We start with an antibody Fv that sits against a helix and neighbouring loops of a heavy metal-binding domain-containing protein from Vulcanisaeta. Every structure and binding outcome here is computed rather than measured.

Here is the target: MTKIVHVRKFIPLNVSVGQLVRGVEFDVALNRLDESLSKALSELSNIAGSRNIRQVGINISNVSLGNVSGILIIAYALVDEDDETRKGGD

And here is the starting design: VH: EVQLVQSGAEVKKPGASVKVSCKASGYTVSNHANHWVRQAPGQGLEWIGGIYAIFGVVKYRRKFQGRVTMTADTSTSTVYMELSSLRSEDTAVYYCTRGNRLNGKAAFGYWGQGTLVTVSS VL: DVQVTQSPSSLSASVGDRVTITCRSSQSSSSGGIKIYYSWYLHKPGKAPQLLIYGASNLASGVPDRFSGSGSGTDFTLTISSLQPEDFATYYCLQYRGLRGTFGQGTKVEIK

A model of the two together, with the target as the first chain:
């Protein structure tokens, strides 16, 4: 049986802190993105645990959640639940 | 059918490195978790680490961190374990194994034949 | 780190004996939705390890039904109901959690 498993991470951006210079905030956001992506993939691999992986996908979007804006990461995997088909018991 | 065939025995001196290969058939190596386990003479089985390449993830037992590197090459269907700064206590039979899933339960269902690595002065 | 301890480290038995091996883990559960799986393996010199029991209690394909597994939480047991000549080997339990494996130290079953 094929299933989807996923992990999501949200990186809030401090874009509403006045009119700050965007260069420094951009570098900080990139570092947080790198860390969050690595963490999301590690967590996804733990959840997938020994299953055959058909596909891995990552979606990165800008989102607003109420008064907070930021980057949403969704890491997903399309997985096979088992290596073997059970005889007579499926 | 899943098969794992390992490279031949190696003799190394202390301080050297060894790279053991495990050629897989019957599956795509990057799409499964592949692991390495060893047994030193008179000792039990010891998990060294695992690689789940499609996620870009490796995990090593803490005592090997910094000395072991695991890689996978999908084009040759081969997984590798490289162990550096060898010591005499690294003398062991090294096994590759592929994790499997049975009725939703994880186990180590497929094993290579083992590779003897001897570290001696 | 998780510790997995088997008992006994070795035993001597005769063909036909009932053999019981125990496995104890220092950690009974995981966090973050990561499940813990327990399995048992048979290992003979010169051969690759062989899966006997998966998910603590399920018999692997091709394994004789004289082998059984039980347990929950931190304590797990492998039982051989009537020991056969081919069962003299070393047995290992494995805890698998989040792509990490931890083997017990092994139990050598010897003929006597």
């Amino acid at each position: 049986m094929t299933k989807i498993v996923h992990v999501r991470k949200f990186i809030p951006l401090n874009v509403s802190v006045g009119q700050l210079v965007r260069g420094v905030e951009f570098d900080v956001a990139l570092n947080r993105l790198d860390e969050s992506l690595s963490k999301a993939l590690s967590e996804l691999s733990n959840i997938a645990g020994s299953r055959n992986i058909r596909q891995v996908g990552i979606n990165i979007s800008n989102v607003s959640l109420g008064n907070v804006s930021g980057i949403l990461i969704i890491a997903y995997a399309l997985v096979d639940e088992d290596d073997e088909t059970r005889k007579g018991g499926d | 059918e899943v098969q794992l065939v390992q490279s031949g025995a190696e003799v190394k001196k202390p301080g050297a490195s060894v790279k053991v290969s495990c050629k897989a058939s019957g599956y795509t190596v990057s799409n499964h978790a592949n692991h390495w386990v060893r047994q030193a003479p008179g000792q039990g089985l010891e998990w060294i680490g695992g690689i789940y390449a499609i996620f870009g993830v490796v995990k090593y037992r803490r005592k090997f961190q910094g000395r072991v590197t695991m890689t996978a090459d999908t084009s040759t269907s081969t997984v590798y374990m490289e162990l550096s700064s060898l010591r005499s206590e690294d003398t062991a039979v090294y096994y590759c194994t592929r994790g499997n899933r049975l009725n939703g339960k994880a186990a180590f269902g497929y094993w290579g034949q083992g590779t003897l690595v001897t570290v001696s002065s | 780190d998780v510790q997995v301890t088997q008992s006994p480290s070795s035993l001597s038995a005769s063909v036909g004996d009932r053999v019981t091996i125990t496995c104890r883990s220092s950690q009974s559960s995981s966090s973050g939705g990561i499940k813990i799986y327990y399995s048992w393996y048979l290992h003979k010199p010169g051969k690759a390890p062989q899966l006997l029991i998966y998910g603590a209690s399920n018999l692997a394909s091709g394994v004789p039904d004289r082998f059984s597994g039980s347990g929950s939480g931190t304590d797990f047991t492998l039982t051989i109901s009537s020991l056969q000549p081919e069962d003299f080997a070393t047995y290992y339990c494995l805890q698998y959690r989040g792509l990490r494996g931890t083997f017990g130290q092994g139990t050598k079953v010897e003929i006597k």

Numbering runs sequentially along each chain, not by an antibody scheme, and residues without a chain label belong to the target. Heavy-chain CDR2 covers the helix around L44, S45 and A48, along with nearby I53 and V56. Heavy-chain CDR1 meets loop residues N52 and I53, while its CDR3 reaches R51 and the acidic D82 and D83. The light chain touches N46 and S50.

Our first variant is heavy-chain Y52F. The tyrosine rests against S45, A48 and I53 and hydrogen-bonds to the R51 backbone. Predicted affinity falls. No reliable pose emerges, but phenylalanine lacks only the hydroxyl, so that hydrogen bond probably matters.

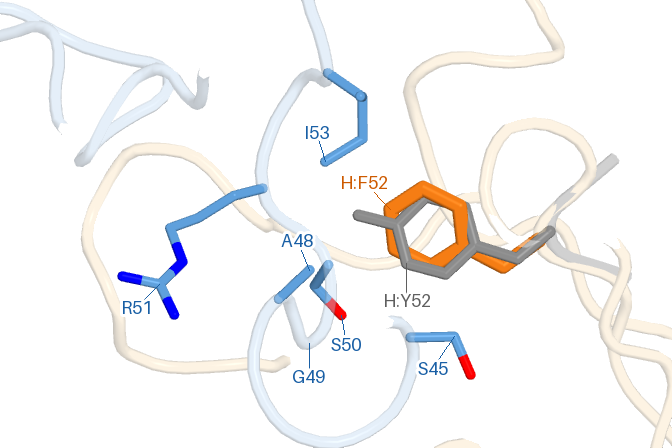
Heavy-chain Y52F is overlaid on the earlier pose, with the old side chain gray, the new one orange, and target residues including S45, R51 and I53 blue. Only one of the repeated predictions is pictured each time, with dashes for its possible hydrogen bonds; the text counts only contacts that most of the models share.

Next come heavy-chain R101K and N103S with light-chain Y96N and G98S. The original heavy-chain pair contacts R51, D82 and D83, while the tyrosine bonds to S50 and the glycine grazes N46. Again, predicted affinity falls. The complex cannot be placed with confidence, and no single swap can be blamed.

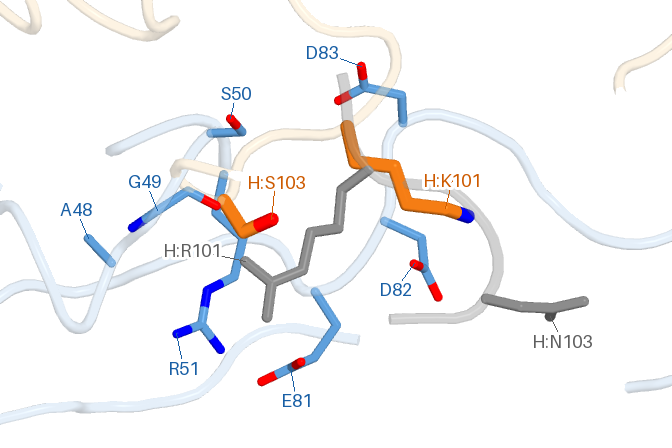
Heavy-chain R101K and N103S are overlaid on the earlier pose near target R51, D82 and D83.

Now take heavy-chain N100K with light-chain L99N. The old asparagine lies against D83, and the leucine only brushes S45 and N46. Predicted affinity rises, making this the current lead. Light-chain N99 hydrogen-bonds to the S45 backbone and rests on G49, while the lysine hardly reaches D83. A small polar group may suit the end of this helix, though the two swaps are not separated.

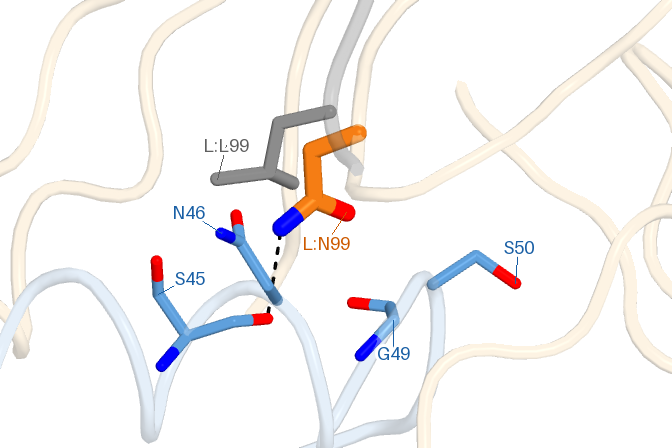
Light-chain L99N is shown with target S45, N46 and G49.

On that lead, consider heavy-chain Y52K and light-chain G32T. The tyrosine spans S45, A48, G49 and I53 and bonds to the loop backbone; the glycine skims I47. Here predicted affinity falls. The lysine bonds to the S45 and G49 backbones, but the threonine finds no lasting partner, and the pose shifts, breaking the backbone bond between heavy-chain N31 and I53. A flexible chain may be a poor substitute for the ring's broad surface.

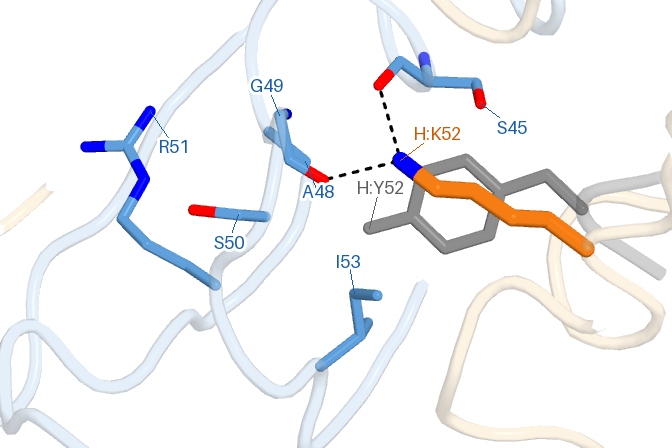
Heavy-chain Y52K appears beside target S45, G49 and I53.

Heavy-chain R101Y replaces an arginine that salt-bridges E81 and contacts D82 and D83, but also sits near the positive R51. Predicted affinity holds about level, and the lead stays. The tyrosine lies against S50, R51 and E81 and keeps the backbone bond to D83. Relief from charge repulsion may offset the lost salt bridge.

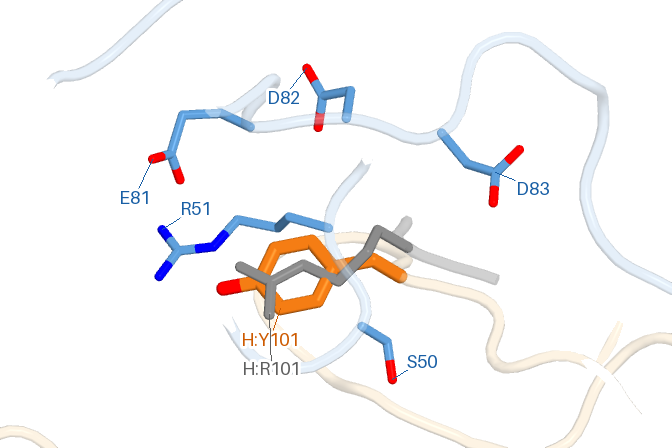
Heavy-chain R101Y is drawn with target R51, E81 and D83.

Heavy-chain F55L changes a ring that touches L44, S45, A48, I53, V56 and A77. Predicted affinity rises, and we carry this swap forward. Leucine gives up A48 and A77, but heavy-chain V57 now reaches L41 and heavy-chain K59 bonds to S42. The smaller hydrophobic group perhaps lets the loop settle better against the helix.

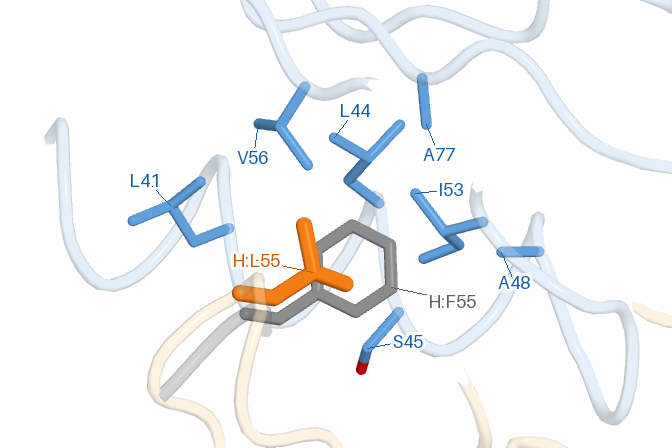
Heavy-chain F55L sits among target L44, I53 and V56.

With heavy-chain K100R, we exchange a lysine that only grazes D83. There is essentially no change in predicted affinity, so lysine stays. Arginine makes the same glancing contact, suggesting little to choose between these positive side chains.

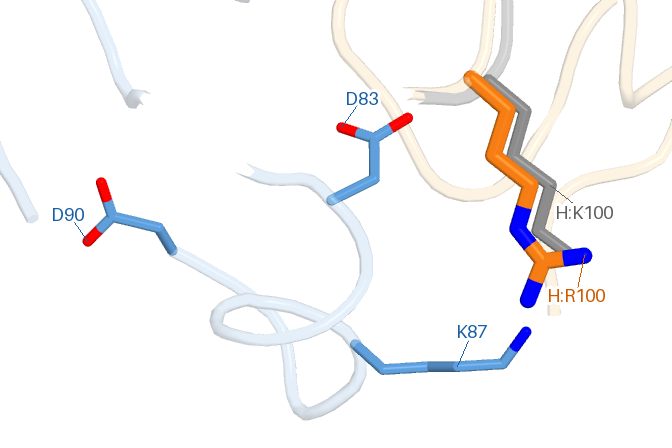
Heavy-chain K100R is shown with target D83, K87 and D90.

The next variant combines heavy-chain L55Q, K59R and A106T with light-chain G98D. The leucine covers the hydrophobic patch, the lysine bonds to S42 and N46, and the alanine and glycine brush S50 and N46 respectively. Predicted affinity falls sharply, with no dependable pose. Putting polar glutamine on that patch is one plausible cause.

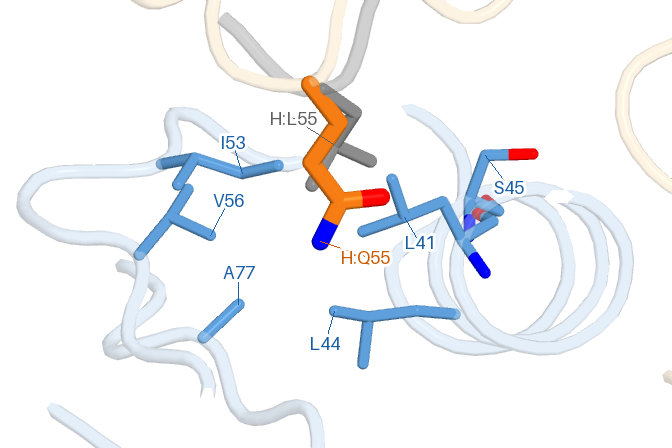
Heavy-chain L55Q is overlaid on the earlier pose near target L44, I53 and V56.

Now consider heavy-chain H32R, R101Y and Y110F with light-chain G33N. The histidine bonds to N52, the arginine contacts R51 and the acidic loop, the tyrosine skims D83, and the glycine has no regular partner. Predicted affinity rises, and all four swaps enter the current lead.

Heavy-chain R32 salt-bridges D83, bonds to the S50 backbone and lies along R51 and N52. Heavy-chain Y101 rests on R51 and E81, light-chain N33 meets I47, and heavy-chain F110 makes no lasting contact. An arginine linking both target loops is an attractive explanation, although this variant does not isolate it.

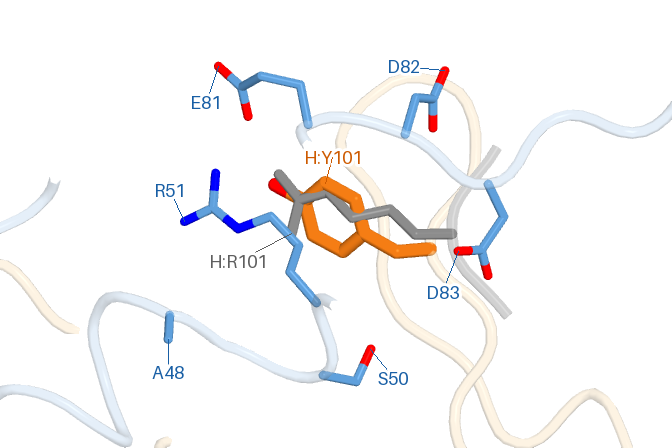
Heavy-chain R101Y appears with target S50, R51, E81 and D83.

From there we try heavy-chain N31R, R32Q and R98Y with light-chain I34V. The asparagine bonds to the I53 backbone, both arginines pair with D83, and the isoleucine touches N46. The result is a fall in predicted affinity. Contacts with I53 and N46 survive, but both salt bridges to D83 disappear, which probably outweighs a new bond to the R54 backbone.

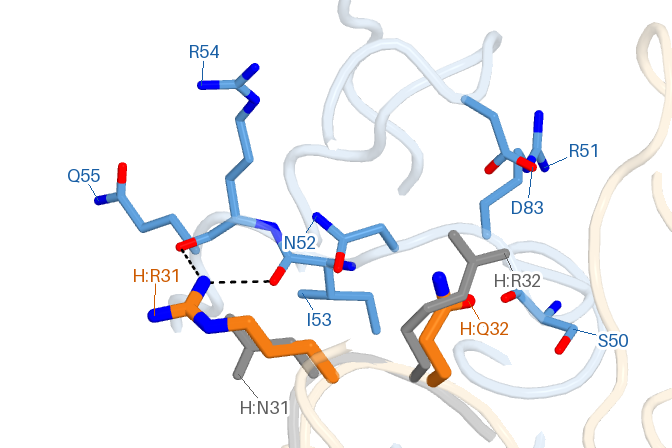
Heavy-chain R32Q and N31R are drawn with target N52, I53, R54 and D83.

Heavy-chain R32Y alone replaces the arginine that links the S50 backbone to D83. Predicted affinity falls. Tyrosine still lies against R51 and N52 but makes neither polar link, so packing alone seems insufficient here.

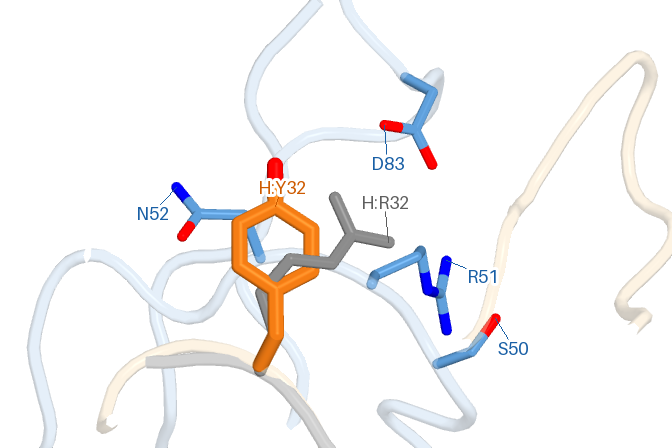
Heavy-chain R32Y is shown beside target R51, N52 and D83.

Another variant carries heavy-chain N31F, R32N, L55I and Y101K. In that order, the old residues engage I53, both target loops, the hydrophobic patch, and R51 with the acidic loop. Predicted affinity falls a long way. Without a trustworthy pose, the contacts cannot tell us why.

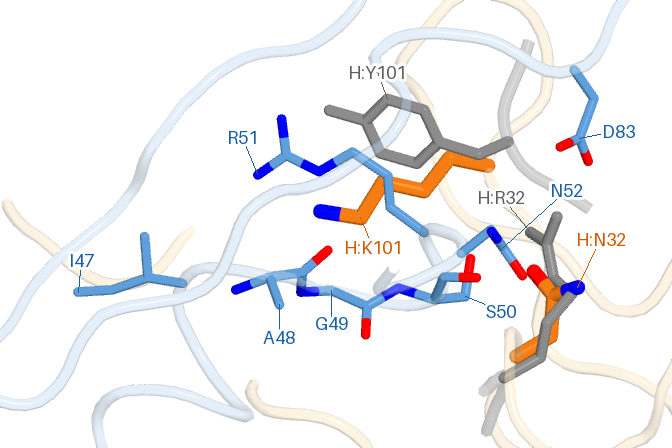
Heavy-chain Y101K and R32N are overlaid on the earlier pose near target R51, N52 and D83.

Next we pair heavy-chain R32H and Y52L. The arginine holds S50 and D83, while the tyrosine covers S45, A48 and I53 and bonds to the R51 backbone. Predicted affinity falls for this pair. Histidine bonds to N52 without reaching D83, and leucine loses A48 and the backbone bond. Either loss could contribute.

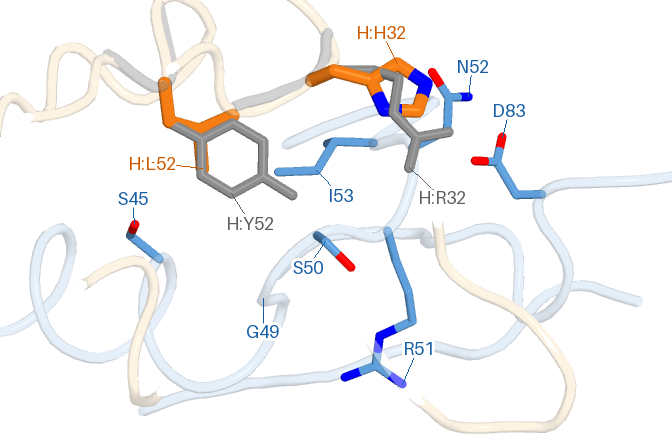
Heavy-chain R32H and Y52L appear with target S45, N52, I53 and D83.

Take those same swaps and add heavy-chain L55F and Y101R, replacing the leucine on the hydrophobic patch and the tyrosine against R51 and E81. Now predicted affinity falls steeply below the current lead. The previous losses recur, heavy-chain V57 leaves L41, and a positive charge returns beside R51. Phenylalanine regains A48 and A77 and arginine regains the E81 salt bridge, but apparently these do not compensate.

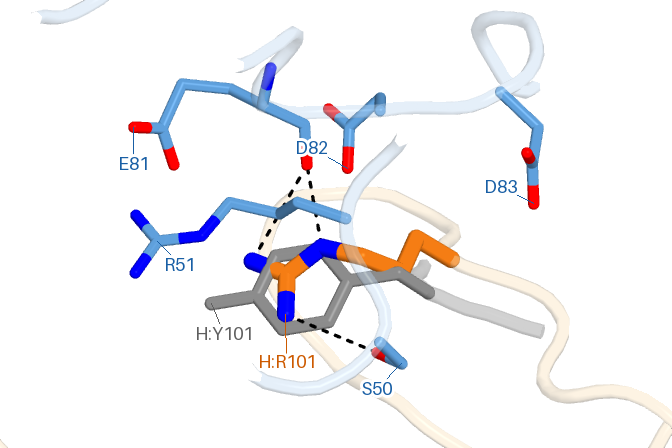
Heavy-chain Y101R is drawn with target R51, E81 and D83.

Consider heavy-chain L55Y, Y101S and N103D with light-chain N33L. The leucine covers L44, I53 and V56, the tyrosine lies on R51 and E81, and the asparagines brush D82 and rest on I47 respectively. We see a large fall in predicted affinity, and the pose is uncertain. Crowding the patch or placing an acid near D82 might hurt, but both are conjecture.

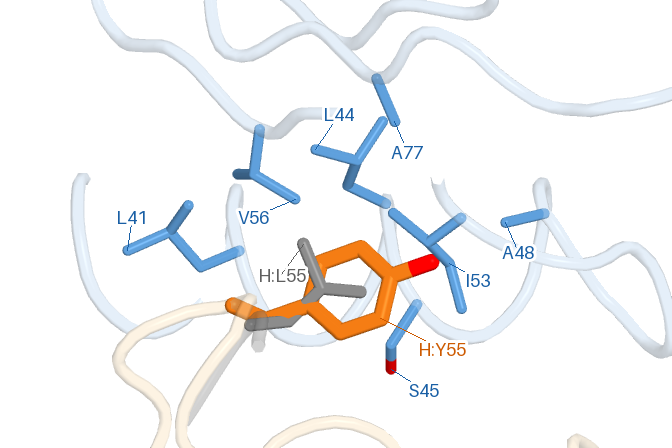
Heavy-chain L55Y is shown with target L44, I53 and V56.

Now we combine heavy-chain I54R and K100Q with light-chain Y96S and G98A. The isoleucine sits against I53 and V56, while the others only graze the target. Predicted affinity falls markedly. Arginine bonds to the target's R54 backbone but abandons the hydrophobic contacts; glutamine stays peripheral, serine loses touch, and alanine meets N46. The lost hydrophobic packing is a likely contributor, though it is not tested alone.

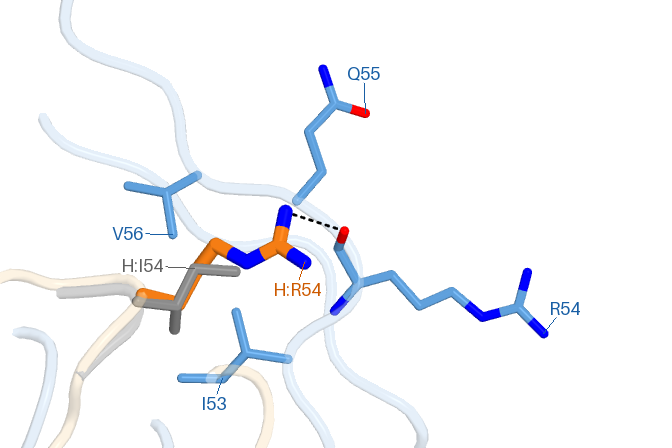
Heavy-chain I54R appears beside target I53, R54 and V56.

Heavy-chain R32L puts leucine in place of the arginine that bonds to S50 and pairs with D83. Predicted affinity falls sharply. Leucine still touches R51 and N52, but both polar links vanish, along with a backbone hydrogen bond from heavy-chain Y101 to D83. This again suggests that arginine's charged tip is what counts.

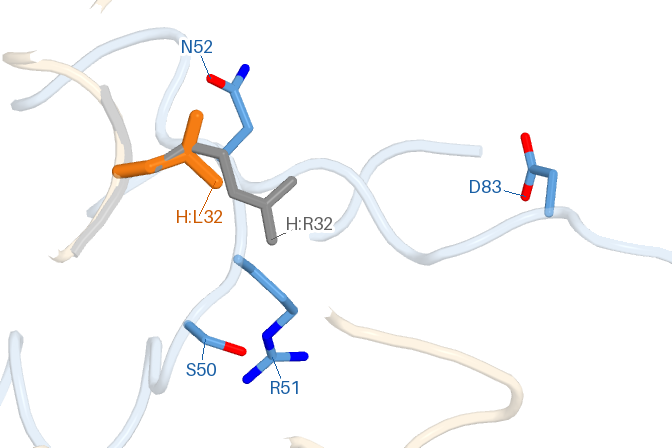
Heavy-chain R32L is drawn with target S50, R51, N52 and D83.

The best design overall therefore carries heavy-chain H32R, F55L, N100K, R101Y and Y110F, with light-chain G33N and L99N. Its predicted affinity is far above the starting design's, and its modelled interface is moderately confident.

Here is its sequence: VH: EVQLVQSGAEVKKPGASVKVSCKASGYTVSNRANHWVRQAPGQGLEWIGGIYAILGVVKYRRKFQGRVTMTADTSTSTVYMELSSLRSEDTAVYYCTRGKYLNGKAAFGFWGQGTLVTVSS VL: DVQVTQSPSSLSASVGDRVTITCRSSQSSSSGNIKIYYSWYLHKPGKAPQLLIYGASNLASGVPDRFSGSGSGTDFTLTISSLQPEDFATYYCLQYRGNRGTFGQGTKVEIK

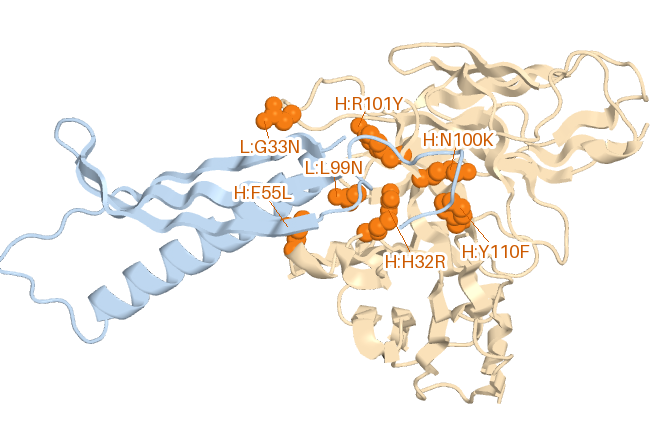
The whole final complex shows the target in pale blue, the binder in pale orange, and side chains changed from the start as orange spheres.

So what does this target want? The predictions favor arginine at heavy-chain 32, linking the S50 backbone to D83 alongside the salt bridge from heavy-chain R98. They favor tyrosine at heavy-chain 52, with a ring for packing and a hydroxyl for the R51 backbone, and leucine over phenylalanine at heavy-chain 55, on L44, I53 and V56.

With less certainty, because the swaps came in groups, they favor hydrophobic isoleucine at heavy-chain 54 and small polar asparagines at light-chain 33 and 99 beside the helix. Heavy-chain 100 accepts lysine or arginine, and heavy-chain 101 accepts arginine or tyrosine, both keeping the backbone bond to D83. The predictions argue against removing the positive partners of D83, replacing heavy-chain Y52, or putting polar, charged or bulkier groups on the hydrophobic patch.